# Tuning a minibinder against a YchJ-like NTF2-like domain

We begin with a helical minibinder of 93 residues, resting its third and fourth helices and the loop between them on its target, a YchJ-like middle NTF2-like domain-containing protein from Gammaproteobacteria. All structures and outcomes here are computed rather than measured, so real binding may differ.

The target sequence: MNNVFCPCGSDKPYTNCCEPFIKKTQKPDTAEQLMRSRFSAFCLKKYPYLVDTHHPSLHEANELNHLEKSNNKTHWVKLTIHQTAQGDKKDRHGQVKFSALFNDHDQFFVLHETSRFIQENGQWFYLDGNASIKNAEYQLKRNGPCWCGSGKKFKHCHLS

The starting design: GEAERLIRLIREQVERVREKLRGWPEDDREAYERAMRHLERAMEEKGRRPNEKIVEILRIILEQFELFVASDGVPLYLFLMAIRLETRRLERQ

Modelled complex:
């Protein structure tokens, strides 16, 4: 983990990107940082972080259990941030438009979402947004890099 | 109109997903039914005086149902999240 690039796609090591947020030694300063850390948490199955950063007024019954059961076989592949509106350190509100590529049951899908965020008492929370899921095509060559970001060839990582 | 047609199609898909979830854990089925009651209430209210935004949202909802029915790869959690988010969006119209 310490020498692995962050799943959020920032090109920084995880330990210098999302890990401090997920371990709660630092708080995200922006809505985008929160969004990136939540994506990393999905990738790394850090479900308590997802519940803790989802605004309490919007919690669902058994949310933690549902995340654990549903996300267990989902492989989050790539986050693309398209746009942000507000969400800077001094803003109270923010929006992040993104796409998140995932694989489940050997099929690729993309989640498109424009997420809303709010900062309360110096802490950013995810609120809600709009979302759609679509089929995605993601063609990998056997000798090319695997979609997981391990650095291994696809044939030696997730092809088998 | 178009909104009425989309709502009818969505209701058909609600039943198809209910059947797909037969035999699933009770918690999952309860979460589904809770989301469907929320969606039905919103459709009933907003379908009376539809506008283009309502129609757009209903199309997105229908597409999510069709994808979930046709595929084993969309997790129930993500499907329900998308439906809940779009239901809240519908309510705000």
């Amino acid at each position: 983990m310490n020498n692995v690039f962050c799943p959020c796609g920032s090109d920084k090591p995880y330990t210098n990107c999302c890990e401090p947020f997920i371990k709660k030694t630092q708080k995200p300063d922006t809505a985008e940082q929160l969004m990136r850390s939540r994506f990393s948490a999905f990738c790394l199955k850090k479900y308590p972080y997802l519940v803790d950063t989802h605004h309490p007024s919007l919690h669902e019954a058994n949310e933690l259990n549902h995340l654990e059961k549903s996300n267990n076989k989902t492989h989050w592949v790539k986050l693309t941030i398209h746009q942000t509106a507000q969400g800077d350190k001094k803003d109270r509100h923010g929006q992040v438009k993104f796409s998140a590529l995932f694989n489940d049951h050997d099929q690729f899908f993309v989640l498109h979402e424009t997420s809303r965020f709010i900062q309360e008492n110096g802490q950013w929370f995810y609120l809600d947004g709009n979302a759609s899921i679509k089929n995605a095509e993601y063609q990998l060559k056997r000798n090319g890099p695997c979609w997981c970001g391990s650095g291994k060839k696809f044939k030696h990582c997730h092809l088998s | 109109g178009e909104a009425e047609r989309l709502i009818r199609l969505i209701r058909e898909q609600v039943e198809r997903v209910r059947e797909k979830l037969r035999g699933w854990p009770e918690d999952d089925r309860e979460a589904y039914e809770r989301a469907m009651r929320h969606l039905e209430r919103a459709m009933e209210e907003k379908g009376r005086r539809p506008n283009e935004k309502i129609v757009e949202i209903l199309r997105i909802i229908l597409e999510q149902f069709e994808l979930f029915v046709a595929s084993d790869g969309v997790p129930l959690y993500l499907f329900l999240m998308a439906i809940r988010l779009e239901t809240r969006r519908l309510e705000r119209q």

On the binder's third helix, Gln64 hydrogen-bonds to the backbone of target Ile133, and Leu67 lies against target Phe109, Ile133 and Lys134. The loop also covers Phe109. Along the fourth helix, Tyr77 meets target Phe42, Leu67 and Ser70, Leu78 meets Trp76 and Phe102, and Met81 meets Leu111. Farther along, binder Arg84 pairs with target Glu60.

## Arginine 88 to tyrosine

Our first candidate changes arginine 88 to tyrosine and is expected to be a much weaker binder than the start. The arginine, on the fourth helix, only grazes target Leu58 and Asp128, yet with tyrosine no reliable complex is predicted. Perhaps a flexible, positive side chain suits this acidic neighborhood better than a rigid ring.

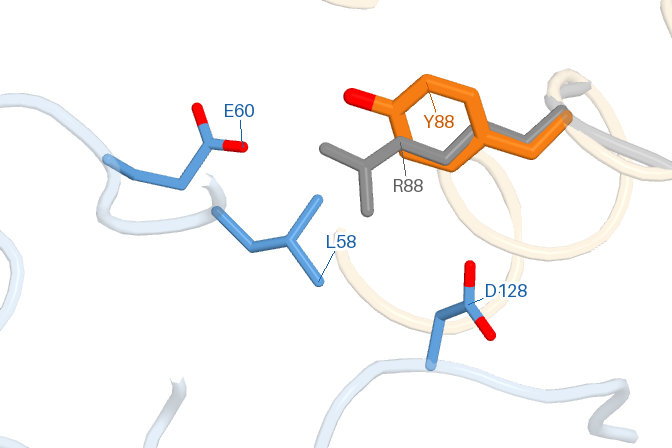
Arginine 88 to tyrosine, overlaid on the earlier pose near target Leu58, Glu60 and Asp128, with the old side chain gray, the new one orange and target residues blue. The close-ups each come from a single predicted structure, whose polar contacts are dashed; only those that persist from model to model count as bonds in the text.

## Leucine 85 to asparagine

Changing leucine 85 to asparagine is expected to give a stronger binder. On the fourth helix, the leucine lies against target Asp128, Gly129 and Asn130. Asparagine stays against the first two and hydrogen-bonds to the backbone of Gly129, suggesting that this strand prefers a polar partner to a greasy one. Elsewhere, binder Asp27 gains a hydrogen bond to target Asn65, while binder Ser71 loses its bond to Gln107. We carry this mutation forward.

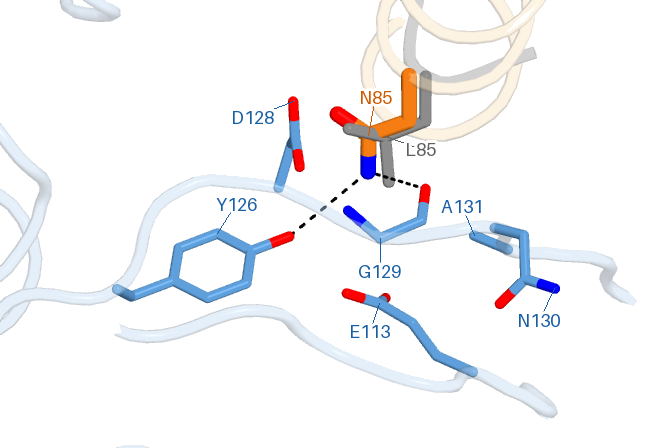
Leucine 85 to asparagine, beside target Tyr126, Asp128, Gly129 and Asn130.

## Asparagine 85 to aspartate

With asparagine 85 changed to aspartate, we expect a weaker binder than the best design so far. Aspartate has nearly the same shape and finds a backbone hydrogen bond at target Ala131 instead of Gly129. However, it brings a negative charge close to target Glu113, and that repulsion is a likely cost.

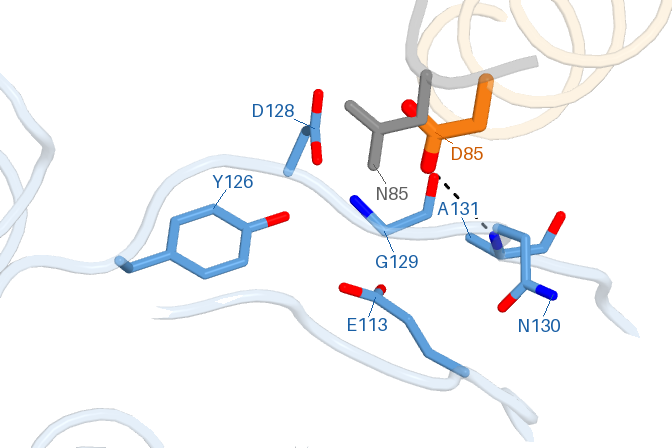
Asparagine 85 to aspartate, with target Glu113, Gly129, Asn130 and Ala131.

## Asparagine 85 to histidine

The mutation of asparagine 85 to histidine is expected to make a far weaker binder. Histidine rests on target Asn130, giving up the contact with Asp128 and the bond to Gly129. Salt bridges to target Lys69 and Lys134 also disappear. The ring may be too bulky to sit where the small amide does, and Asn85 stays.

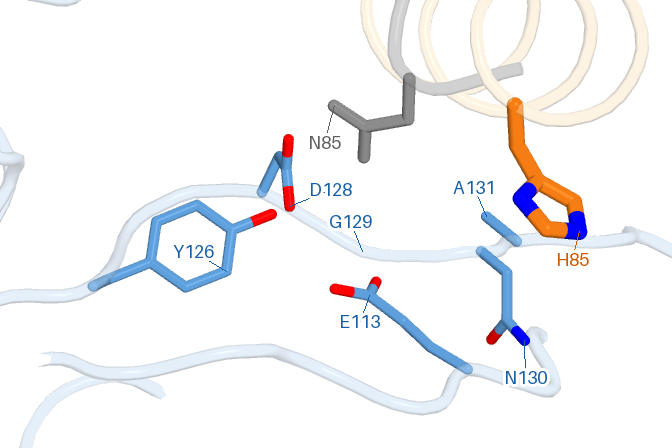
Asparagine 85 to histidine, alongside target Asp128, Gly129 and Asn130.

## Aspartate 27 to glutamate

On the second helix, aspartate 27 to glutamate yields a candidate expected to be a much weaker binder. Aspartate hydrogen-bonds to target Asn65 and forms a salt bridge with Lys69, whereas glutamate leans on and bonds to His66. The charge is unchanged, so the extra methylene probably carries the carboxylate away from its better partners.

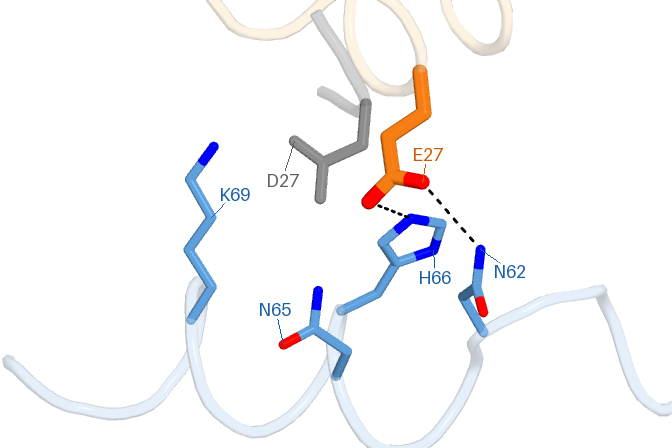
Aspartate 27 to glutamate, near target Asn62, Asn65, His66 and Lys69.

## Tyrosine 77 to valine

We expect a far weaker binder from changing tyrosine 77 to valine. Early in the fourth helix, the tyrosine nestles against target Phe42, Leu67 and Ser70, and its backbone bonds to Ser70. The valine candidate has no dependable placement on the target. A short, branched side chain probably cannot fill the ring's space, and valine is also a poor helix former.

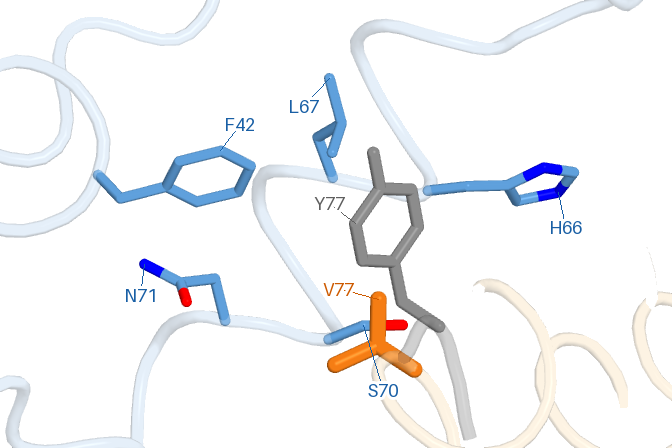
Tyrosine 77 to valine, among target Phe42, His66, Leu67 and Ser70.

## Leucine 76 to alanine

Next door, leucine 76 to alanine is expected to produce a weaker binder. The leucine only brushes target Ser70, and alanine bonds to that residue through its backbone. The larger change is on the second helix: binder Asp27 loses target Asn65 and Lys69, while binder Asp28 gains a bond to His66. The leucine may therefore help to position that helix.

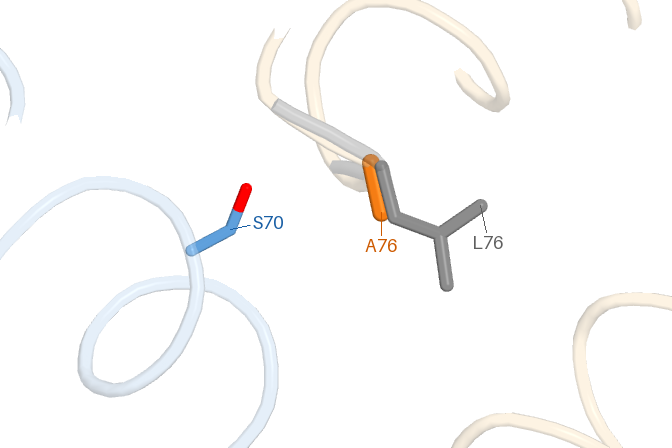
Leucine 76 to alanine, next to target Ser70.

## Arginine 34 to glutamate

Switching arginine 34 to glutamate is expected to leave the binder about as strong as the best design so far. This second-helix arginine makes only glancing contact with target Ala61 and His66. Glutamate sits near the like charge of target Glu60, while binder Tyr77 gains contact with His66. Water may screen the repulsion at this edge of the interface. We keep the arginine.

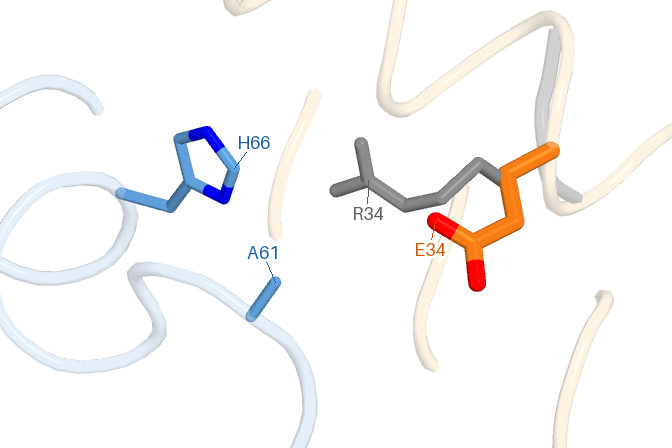
Arginine 34 to glutamate, with target Ala61 and His66.

## Arginine 84 to lysine

The candidate that takes arginine 84 to lysine is expected to be a much weaker binder. From the fourth helix, arginine lies against target Glu60 and forms a salt bridge with it. Lysine finds no lasting partner, and binder Asp27 loses its links to target Asn65 and Lys69. Charge alone seems insufficient here, and arginine's reach and broad guanidinium group probably matter.

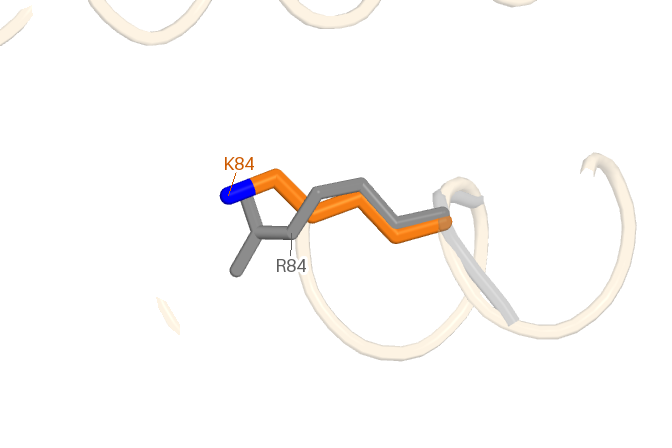
Arginine 84 to lysine, with the old binder overlaid on the new pose and no target residue near enough to draw.

## Glycine 73 to leucine

In the loop, glycine 73 to leucine is expected to give a far weaker binder. Glycine skims target Phe102, Asp104, His105, Gln107 and Phe109, and with leucine no convincing bound arrangement emerges. There may be no room for a side chain, or the loop may need backbone angles that only glycine adopts easily.

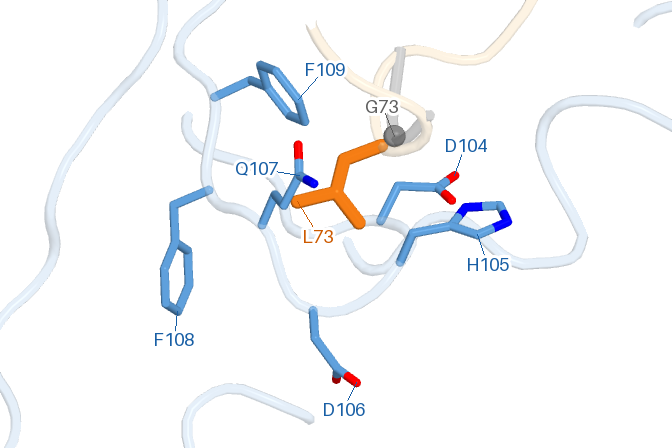
Glycine 73 to leucine, overlaid on the earlier pose beside target Asp104, His105, Gln107 and Phe109.

## Arginine 92 to tyrosine

When we change arginine 92 to tyrosine, a much weaker binder is expected. Near the end of the fourth helix, this arginine sits close to the positive target Arg116 but also forms a salt bridge with Asp128. With tyrosine, the binder's position becomes uncertain. The salt bridge is plausibly worth more than relief from the repulsion.

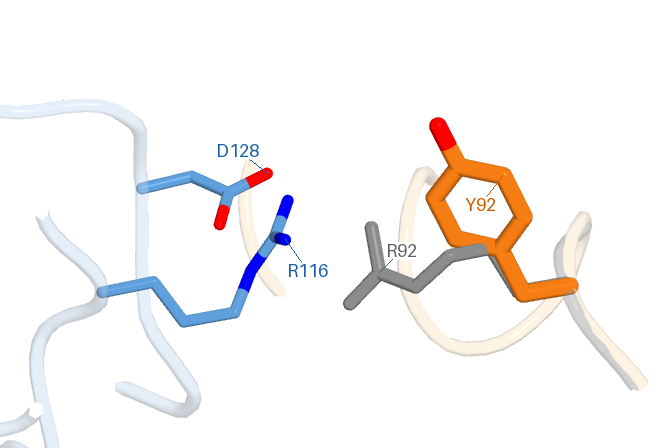
Arginine 92 to tyrosine, overlaid on the earlier pose with target Arg116 and Asp128.

## Tyrosine 77 to glutamate

Mutating tyrosine 77 to glutamate is expected to make a far weaker binder. Where the tyrosine fits against target Phe42, Leu67 and Ser70, the glutamate candidate yields no trustworthy complex. It likely pays both for losing the ring and for bringing a charge into a largely nonpolar patch.

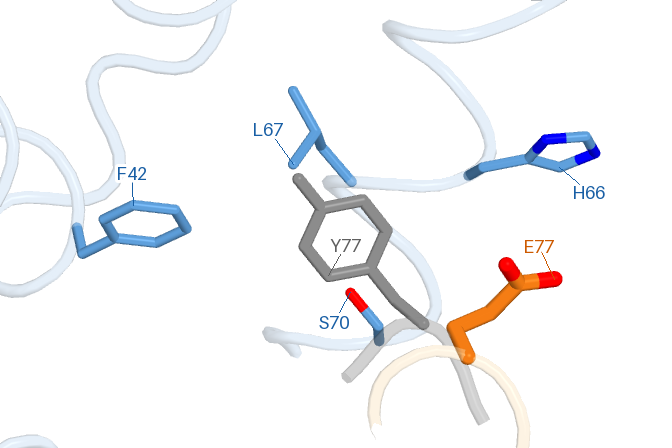
Tyrosine 77 to glutamate, near target Phe42, His66, Leu67 and Ser70.

## Valine 74 to lysine

With valine 74 changed to lysine, the design is expected to be a much weaker binder. This loop valine rests on target Phe109, and the lysine candidate cannot be placed with confidence. A compact hydrophobic group presumably suits that aromatic surface better than a long chain whose charged tip needs water.

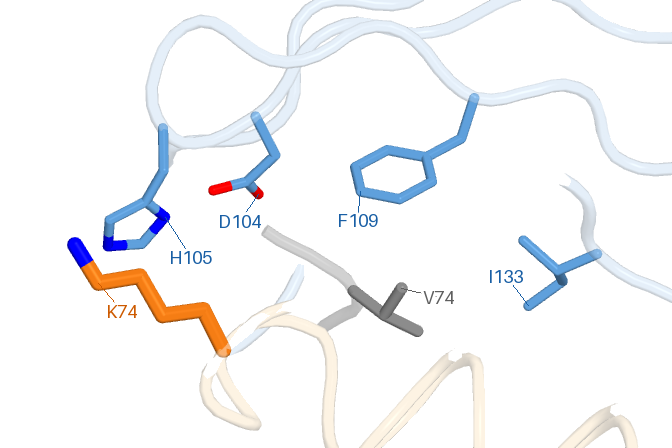
Valine 74 to lysine, overlaid on the earlier pose near target Asp104, His105, Phe109 and Ile133.

## Leucine 78 to glycine

From leucine 78 to glycine, we expect a far weaker binder. The leucine presses against target Trp76 and Phe102, and without it no reliable binding mode appears. Glycine leaves nothing to cover those rings and may also loosen the fourth helix.

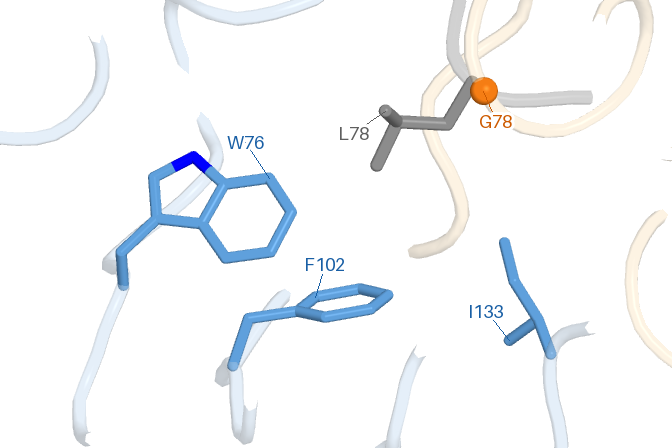
Leucine 78 to glycine, with target Trp76, Phe102 and Ile133.

## Aspartate 72 to glutamate

The loop mutation aspartate 72 to glutamate is expected to give a stronger binder. Both residues lie against target His105, but glutamate lacks the hydrogen bond that aspartate's backbone makes to it. Binder Arg88 also loses a salt bridge to target Glu60. These contacts do not explain the gain. Glu72 joins Asn85 in the best design so far.

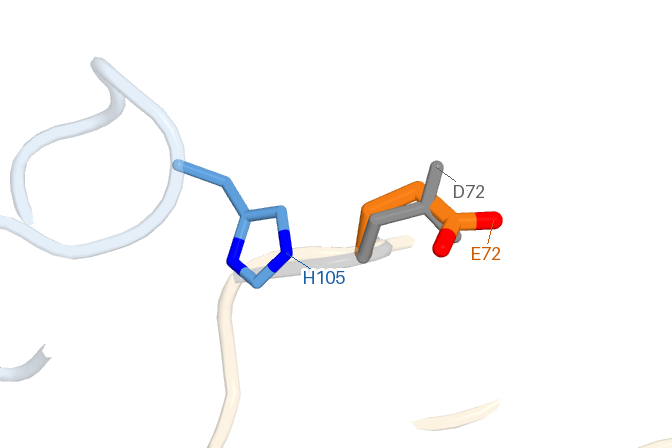
Aspartate 72 to glutamate, beside target His105.

## Glutamate 86 to glutamine

Changing glutamate 86 to glutamine gives a candidate expected to be a much stronger binder. This fourth-helix position keeps its hydrogen bond to the backbone of target Ala131 and adds one to Asn130, while binder Met81 gains contact with Ala131. An amide can both donate and accept hydrogen bonds and costs less to bury than a carboxylate, which may be why it suits this strand. We carry Gln86 forward as well.

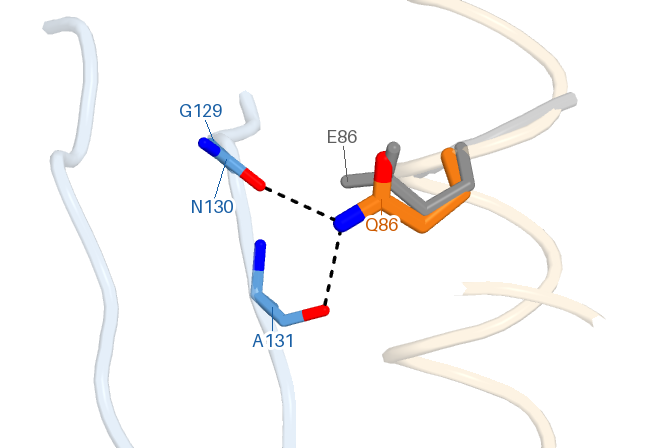
Glutamate 86 to glutamine, alongside target Gly129, Asn130 and Ala131.

## Tyrosine 77 to phenylalanine

Taking tyrosine 77 to phenylalanine is expected to yield a binder comparable to the best design so far. Here tyrosine touches target Phe42 and Leu67, while phenylalanine touches His66, Leu67 and Ser70 and bonds to Ser70 through its backbone. Set beside valine and glutamate, this suggests that the ring matters and the hydroxyl is dispensable. Tyrosine stays.

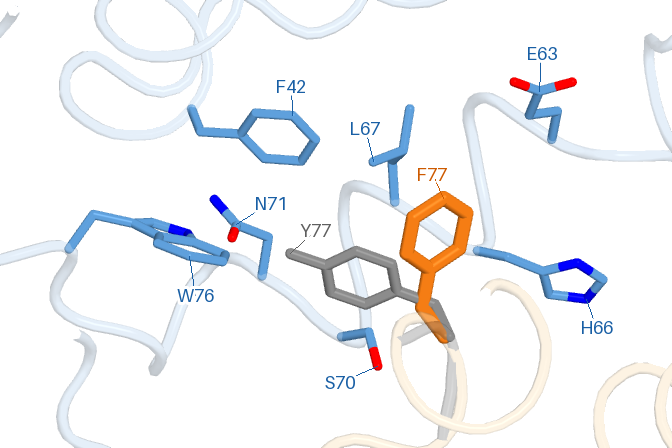
Tyrosine 77 to phenylalanine, among target Phe42, His66, Leu67 and Ser70.

## The design with Glu72, Asn85 and Gln86

The best design overall combines leucine 85 to asparagine, aspartate 72 to glutamate and glutamate 86 to glutamine. It is expected to be a much stronger binder than the start, and its interface is predicted with confidence.

Its sequence: GEAERLIRLIREQVERVREKLRGWPEDDREAYERAMRHLERAMEEKGRRPNEKIVEILRIILEQFELFVASEGVPLYLFLMAIRNQTRRLERQ

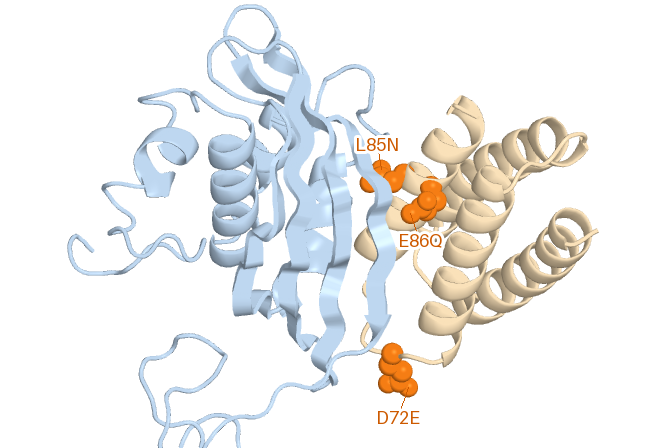
The whole final complex, with the target pale blue, the binder pale orange and the side chains that differ from the start as orange spheres.

## What this target wants from a binder

The predictions favor a hydrophobic center: an aromatic ring at binder position 77 against target Leu67, leucine at 78 on Trp76 and Phe102, and valine at 74 on Phe109. Nearby, they prefer glycine to leucine at 73, leucine to alanine at 76 and, for unclear reasons, glutamate to aspartate at 72.

Facing the target strand from Asp128 to Ala131, they favor neutral amides at binder positions 85 and 86. In the final model, Asn85 hydrogen-bonds to target Tyr126, and Gln86 to Asn130 and Ala131. Around the rim, they favor aspartate at 27 for target Asn65 and Lys69, arginine at 84 for Glu60, and arginines at 88 and 92 for Asp128.

The predictions argue against shrinking or charging the hydrophobic center, placing an acid or a ring at 85, and trading the arginines at 88 or 92 for tyrosine. At 27 and 84, even swaps that preserve charge are disfavored, so side-chain length and shape appear to need matching too.